The surface this nanobody covers is mostly helical: a patch of leucines and other nonpolar side chains, edged by a glutamine and a glutamate, with a phenylalanine, an aspartate and an asparagine in nearby loops. It belongs to the J domain of the co-chaperone protein HscB homolog from Colwellia psychrerythraea.

Target sequence: NYFQLFNIEVSFDVDLQQLSSSYQTLQKTVHPDKFAHASEQEQRIAVQKSAQINDAYQTLKNPLQRAEYILVQ

Starting nanobody: EVQLVESGGGLVQPGGSLRLSCAASGGTLSGSVVGWFRQAPGKEREFVAAILVSRGRTAYADSVKGRFTISADNSKNTAYLQMNSLKPEDTAVYYCAKLVGPNEVDWGQGTLVTVSS

This is the structural model for those sequences.
């Protein structure tokens, strides 16, 4: 789930600085510069993972979207 | 577009109760997540409660669990926040919010709740 992705506890109240820090760390691992010499397939996977990380971040950053995510589970 | 109007705020003594209402117009609350947030002077807006209207599933901030109850009445297109055992730290402007899309939330104008002797 999105909370596990960022290594934080499931909660309706989230430390946004901690969330932002985890997001930045994860995005560094899939940043296009790290894959400049990788195959085209590896580059596409990195872009896809970066988008997934961003989507999870945007969901957990917004308090009401975060609540929806938890309540739908 | 949905318009949200909060009501029911006021001055109340510690230990008292208030019921806030959030009436929606121009759209429906059903099929959506509706929440209550509050903002005390000089503080950030914080989550209080949410309800997934279609399923009636609810969630609460730890600070209000057991004292506050969120509900919705689809026939009146209105969400409610029943606030019991009120404390001075509950003093804030309370906002109703409806999730309308990715990163899009409709907010009401707010209603002031003051808990003081």
């Amino acid at each position: 789930n999105y909370f596990q992705l960022f290594n934080i506890e499931v909660s309706f109240d989230v430390d946004l600085q901690q969330l932002s820090s985890s997001y930045q760390t994860l995005q560094k691992t899939v940043h296009p510069d790290k894959f400049a010499h990788a195959s085209e397939q590896e580059q596409r996977i990195a872009v896809q993972k970066s988008a997934q990380i961003n989507d999870a971040y945007q969901t957990l950053k917004n308090p009401l979207q975060r609540a929806e995510y938890i309540l739908v589970q | 577009e949905v318009q949200l109007v909060e009501s029911g705020g006021g001055l109340v003594q510690p230990g008292g109760s208030l019921r806030l209402s959030c009436a929606a117009s121009g759209g429906t609350l059903s099929g959506s997540v509706v929440g209550w947030f509050r903002q005390a002077p000089g503080k950030e807006r914080e989550f209080v409660a949410a309800i997934l209207v279609s399923r009636g599933r609810t969630a609460y901030a730890d600070s209000v669990k057991g004292r506050f109850t969120i509900s919705a009445d689809n026939s009146k297109n209105t969400a409610y926040l029943q606030m019991n055992s009120l404390k001075p730290e509950d003093t804030a402007v309370y906002y109703c919010a409806k999730l309308v899309g990715p990163n899009e939330v409709d907010w009401g104008q707010g209603t002031l709740v003051t808990v003081s002797s």

None of these binders has been made or assayed, so every structure and outcome is a computed prediction. Residues are numbered sequentially along each chain, without an antibody numbering scheme.

At the start, the nanobody's framework residues Phe37 and Phe47 and all three binding loops, CDR1 to CDR3, touch the target. Each candidate makes one or more swaps in the current lead, the best nanobody so far.

Q: What happens when we swap valine 105 to aspartate, in CDR3?

A: The modelled interaction gets stronger, and this candidate becomes the current lead. Valine rests against the target's Leu64; aspartate keeps that contact and adds a hydrogen bond to the target's Asn62. The likely benefit is a carboxylate reaching a polar partner that valine cannot use. Elsewhere, the binder's Phe47 gains a backbone hydrogen bond to target Asp13, and its Ala97 meets target Leu64 as its Val33 loses that contact.

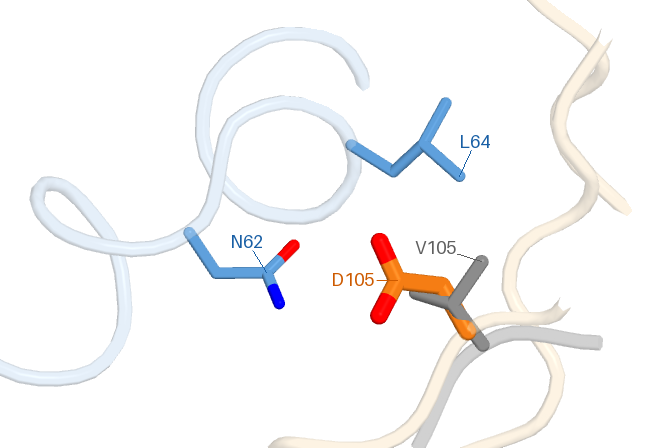
Valine 105 to aspartate beside target Asn62 and Leu64, with the old side chain gray, the new one orange and target residues blue. Throughout, dashed lines are the polar contacts of just the one model drawn; only those that persist from model to model count as bonds in the text.

Q: What about glycine 35 to isoleucine in CDR1, leucine 52 to aspartate in CDR2, and leucine 99 to asparagine with asparagine 103 to histidine in CDR3?

A: Together they weaken the modelled interaction, and no reliable pose emerges. In the current lead, Leu99 lies against the target's Leu64, Gln65 and Glu68, while the other three only graze the surface. Losing that packing may matter, but no single swap can be blamed.

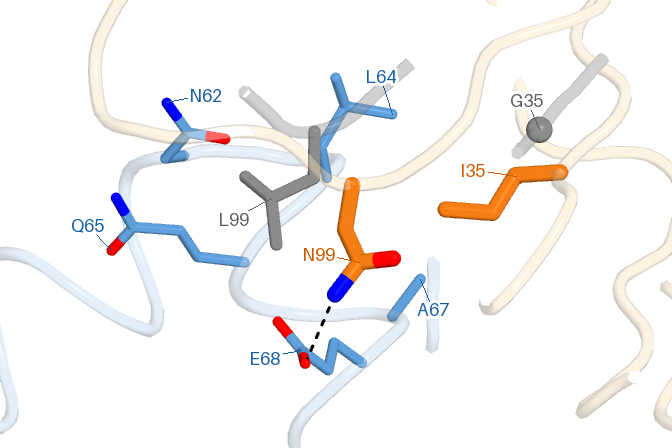
Leucine 99 to asparagine and glycine 35 to isoleucine, with target Leu64, Gln65 and Glu68.

Q: How does valine 33 to tryptophan, in CDR1, fare?

A: The modelled interaction gets weaker. Valine touches the target's Glu68, whereas tryptophan lies on its Leu71, and the nanobody shifts. New contacts form with target Ala67 and Leu71, but the binder's Phe47 and Arg57 lose their hydrogen bonds, and its Phe37 leaves target Pro63. The large ring seems to fit only by displacing the rest of the interface.

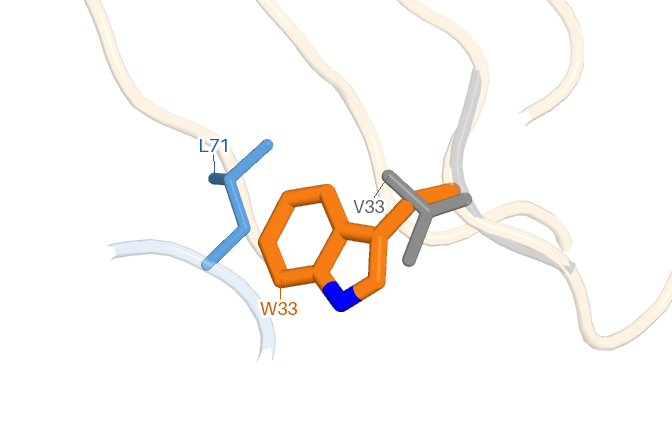
Valine 33 to tryptophan near target Leu71, with the old binder laid onto the new pose.

Q: And alanine 59 to threonine, in CDR2?

A: We get a weaker modelled interaction. Alanine sits against the target's Phe12, and threonine contacts its Leu71 instead. The hydrogen bonds to target Asp13 and Asn62 disappear, and the binder's Asp62 comes near target Asp13, bringing like charges together. Even a little extra bulk here may unseat the nanobody.

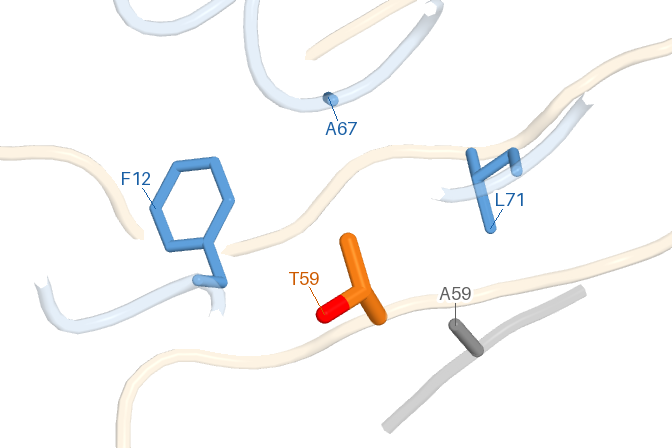
Alanine 59 to threonine among target Phe12, Ala67 and Leu71.

Q: What does proline 102 to histidine do in CDR3?

A: It leaves the modelled interaction about the same, and the current lead stays. Either residue only brushes the target's Gln65, so there is probably little to gain or lose.

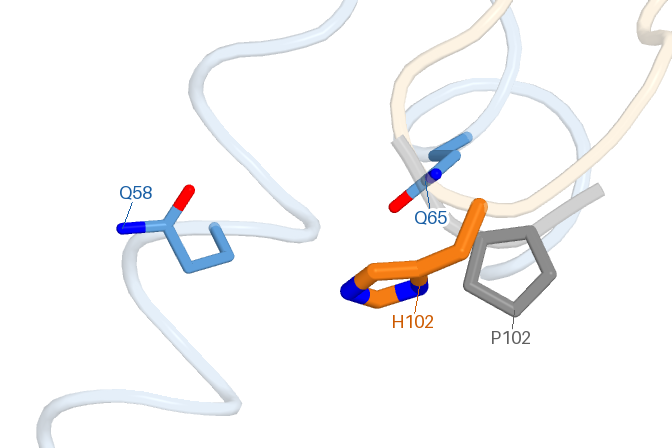
Proline 102 to histidine, with target Gln58 and Gln65.

Q: Suppose we combine serine 32 to glycine in CDR1, arginine 57 to leucine in CDR2, and leucine 99 to glutamine with aspartate 105 to tyrosine in CDR3?

A: The modelled interaction becomes far weaker, with no dependable pose. Ser32 has no stable contact to lose, but in the current lead Arg57 holds the target's Leu71, Leu99 covers its Leu64, Gln65 and Glu68, and Asp105 bonds to its Asn62. Three contact points change at once, so we cannot judge any swap individually.

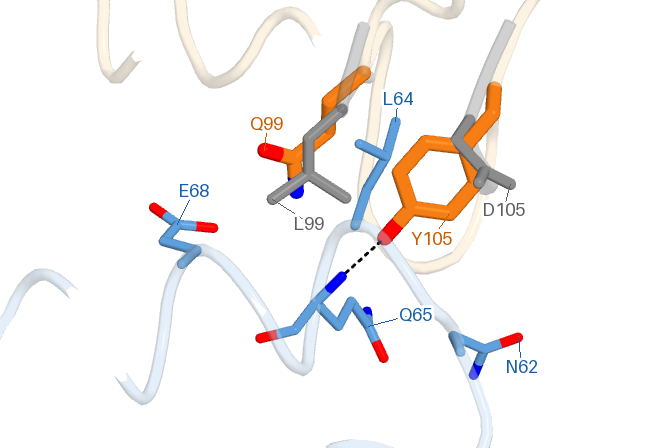
Leucine 99 to glutamine and aspartate 105 to tyrosine, with target Asn62, Leu64, Gln65 and Glu68.

Q: What follows from alanine 97 to lysine, at the base of CDR3?

A: A much weaker modelled interaction follows, and the nanobody cannot be placed reliably. Alanine's methyl group touches the target's Leu64. A long, charged lysine probably finds neither room nor a partner against that nonpolar side chain.

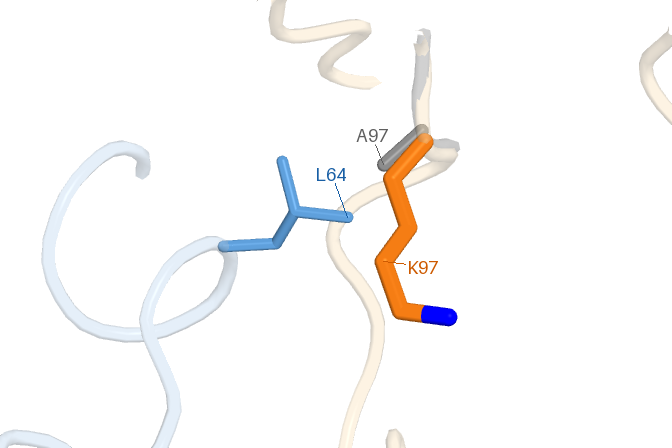
Alanine 97 to lysine beside target Leu64, with the variant laid onto the earlier design's pose.

Q: Back in CDR2, what about alanine 59 to tyrosine?

A: The modelled interaction weakens sharply, leaving no trustworthy pose. An aromatic ring could in principle pair with the target's Phe12, but alanine already reaches that residue. Taken with threonine, this suggests a space suited to a very small side chain.

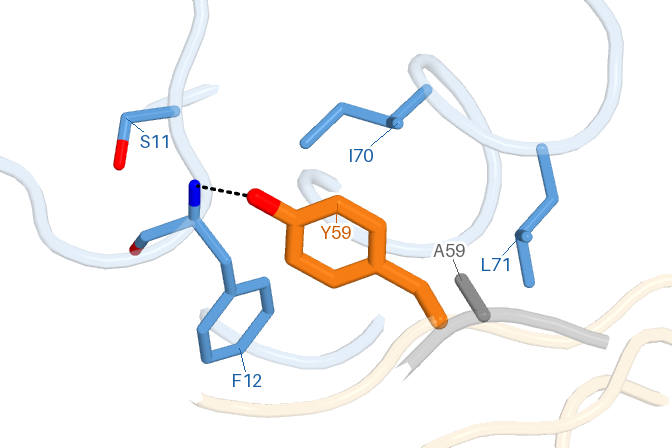
Alanine 59 to tyrosine, with target Ser11, Phe12, Ile70 and Leu71.

Q: What does arginine 57 to leucine do by itself?

A: It makes the modelled interaction stronger and joins Asp105 in the current lead. Arginine lies against the target's Leu71 and hydrogen-bonds to its backbone; leucine keeps only the packing. The binder's Ala59 now reaches that leucine too, while its Leu99 loses target Glu68. A nonpolar match seems to outweigh the lost bond. Notice that this same swap was part of a group that fared badly.

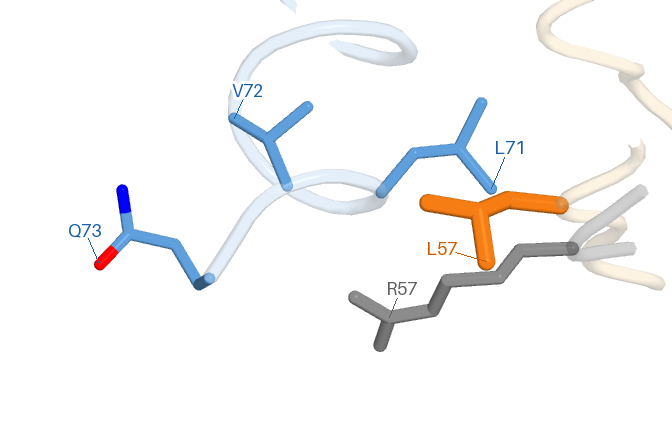
Arginine 57 to leucine beside target Leu71, Val72 and Gln73.

Q: How about glycine 101 to alanine, in CDR3?

A: The modelled interaction is essentially unchanged, so the swap is not kept. With or without the methyl group, this position only skims the target's Gln65.

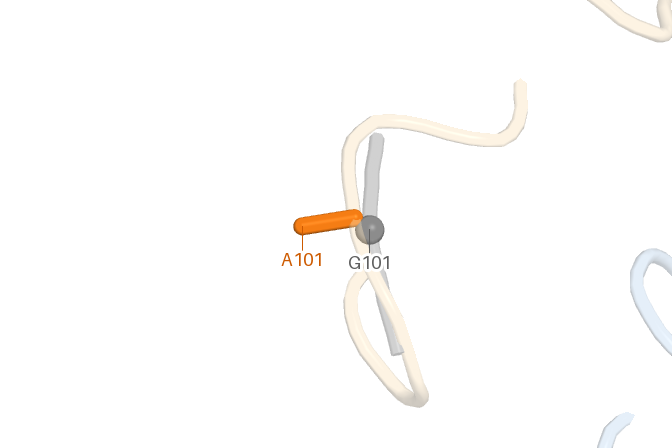
Glycine 101 to alanine, with no target residue close enough to draw.

Q: What comes of glycine 35 to tryptophan in CDR1, leucine 57 to methionine in CDR2, and lysine 98 to asparagine with glycine 101 to threonine in CDR3?

A: This candidate's modelled interaction is far weaker, and its pose is unresolved. In the current lead, Leu57 rests on target Leu71, and the other three lightly touch target Leu64 or Gln65. Tryptophan in place of glycine could crowd the interface, although the group does not isolate that effect.

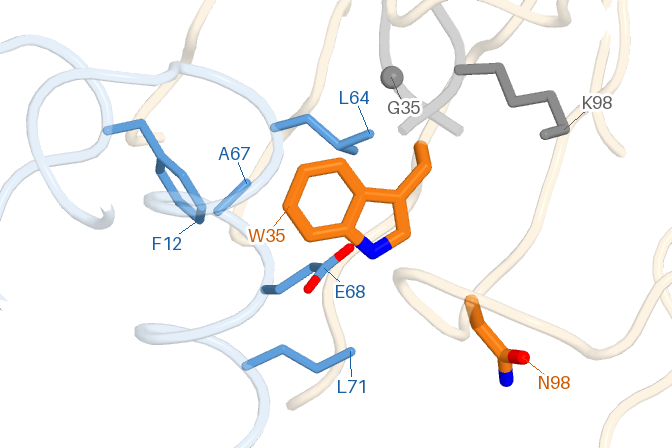
Glycine 35 to tryptophan and lysine 98 to asparagine, with target Phe12, Leu64, Ala67, Glu68 and Leu71.

Q: And lysine 98 to histidine, in CDR3?

A: The modelled interaction holds about level, and the current lead stands. Both residues make only glancing contact with the target's Leu64. The binder's Trp107 picks up target Pro63 while its Asn103 loses a backbone hydrogen bond to target Gln65, changes that may offset each other.

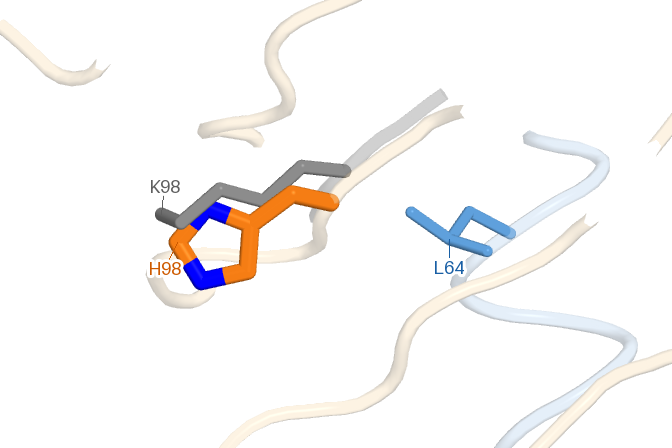
Lysine 98 to histidine near target Leu64.

Q: What if we swap leucine 57 to valine, in CDR2?

A: The modelled interaction gets weaker. Valine scarcely reaches the target's Leu71, and the binder's Ala59 loses that contact too, although its Leu99 regains target Glu68. Being nonpolar is apparently not enough here: leucine's extra carbon seems to supply the necessary reach.

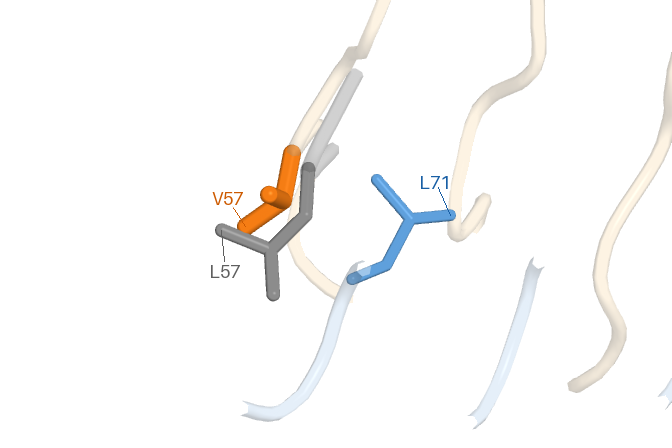
Leucine 57 to valine beside target Leu71.

Q: Now take valine 33 to isoleucine in CDR1, threonine 58 to isoleucine in CDR2, and leucine 99 to lysine with glycine 101 to alanine in CDR3. What happens?

A: The modelled interaction grows stronger, and all four swaps enter the current lead. Where valine touches only target Glu68, Ile33 also covers target Leu64 and Ala67. Lys99 gives up the target's Leu64, stays against its Gln65 and forms a salt bridge with its Glu68. Ala101 gains a backbone hydrogen bond to target Gln65, while position 58 still hardly meets the target.

Elsewhere, the binder's Phe47 reaches target Ala67, its Leu57 reaches target Val72, and its Asp105 bonds to target Gln65. Its Ala97 leaves target Leu64, and its Asn103 loses a bond to target Gln58. Fuller packing and paired charges plausibly help, but the credit belongs to the group, especially as Ala101 alone makes little difference.

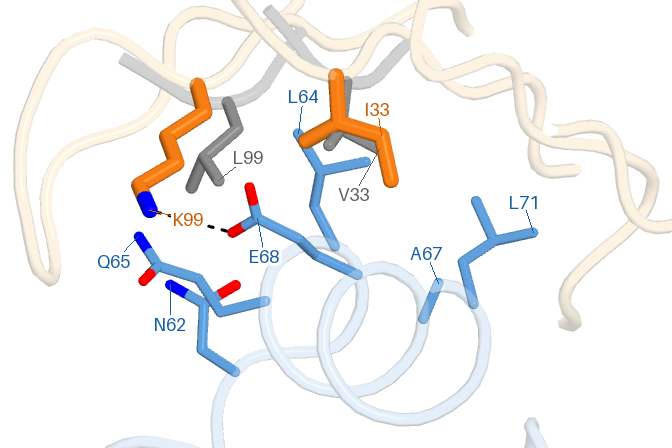
Leucine 99 to lysine and valine 33 to isoleucine, with target Leu64, Gln65, Ala67 and Glu68.

Q: What about leucine 52 to isoleucine and isoleucine 58 to threonine in CDR2, plus glutamate 104 to glutamine and aspartate 105 to tyrosine in CDR3?

A: The result is a weaker modelled interaction. Tyr105 lies across the target's Asn62, Leu64 and Gln65 without aspartate's hydrogen bonds, though the binder's Asn103 gains one to target Gln65. Ile52 settles on target Leu71, but the binder's Leu57 loses both that residue and target Val72. Binder positions 58 and 104 remain peripheral. The lost bonds and displaced packing are both plausible causes, and we cannot separate them.

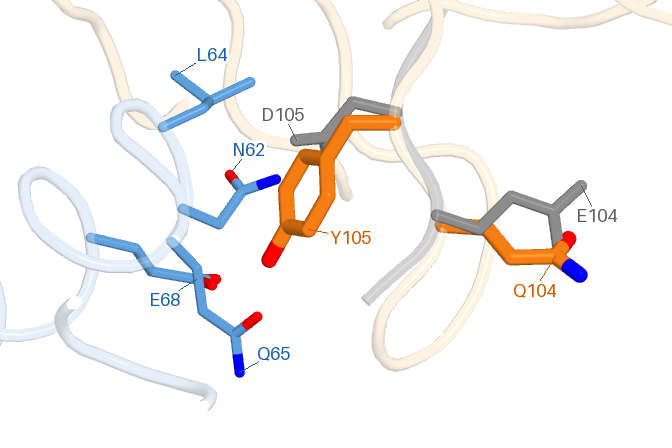
Aspartate 105 to tyrosine and glutamate 104 to glutamine, with target Asn62, Leu64, Gln65 and Glu68.

Q: How does alanine 59 to proline, in CDR2, turn out?

A: The modelled interaction gets far weaker, and no convincing pose remains. Alanine here touches the target's Phe12 and Leu71. Proline adds bulk, restricts the backbone and removes an amide hydrogen, any of which might disturb that close fit.

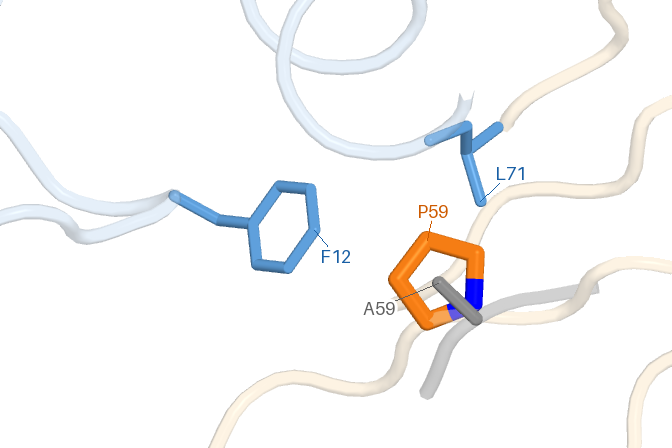
Alanine 59 to proline, with target Phe12 and Leu71.

Q: What do we get from isoleucine 33 to valine in CDR1, leucine 57 to lysine and isoleucine 58 to threonine in CDR2, and lysine 99 to leucine in CDR3?

A: We get a much weaker modelled interaction. Val33 loses the target's Leu64 and Ala67, and Leu99 recovers target Leu64 but cannot form the salt bridge to target Glu68. The binder's Ala101 and Asp105 both lose their bonds to target Gln65. Lys57 touches target Leu71 and bonds to its backbone, much as arginine does. Undoing three swaps from a favorable group probably costs something, and the charge at position 57 may add to it.

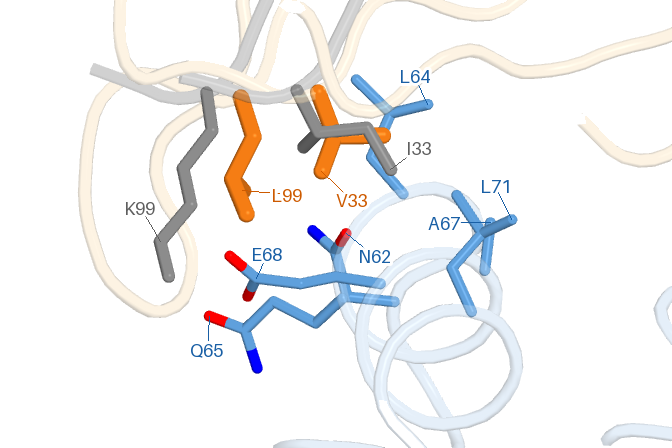
Lysine 99 to leucine and isoleucine 33 to valine, with target Leu64, Gln65, Ala67 and Glu68.

The best design overall is the current lead, carrying Ile33, Leu57, Ile58, Lys99, Ala101 and Asp105. Its modelled interaction is far stronger than the starting nanobody's, although confidence in the predicted interface is only moderate.

Final nanobody: EVQLVESGGGLVQPGGSLRLSCAASGGTLSGSIVGWFRQAPGKEREFVAAILVSRGLIAYADSVKGRFTISADNSKNTAYLQMNSLKPEDTAVYYCAKKVAPNEDDWGQGTLVTVSS

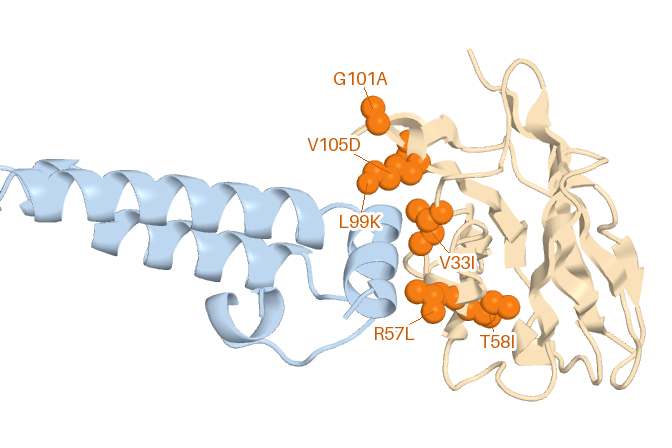
The whole final complex, with the target pale blue, the binder pale orange and side chains that differ from the start as orange spheres.

So what does this target want from a binder? The predictions favor well-sized nonpolar side chains over its hydrophobic patch: leucine at binder position 57 against target Leu71 and Val72, and a small alanine at 59 against target Phe12 and Leu71. The framework's Phe37 and Phe47, never swapped, cover the target's Pro63, Leu64, Phe12 and Ala67.

At the polar edge, they favor aspartate at binder position 105, bonding to target Asn62 and Gln65, with the binder's backbone at 101 and 103 also holding that glutamine. Isoleucine at 33 over target Leu64 and Ala67, and lysine at 99 opposite target Glu68, are supported only as part of a group.

In the binder, the predictions argue against tryptophan at 33, the shorter valine at 57, threonine, tyrosine or proline at 59, and lysine at 97. The single swaps tried at the lightly touching positions 98, 101 and 102 change little.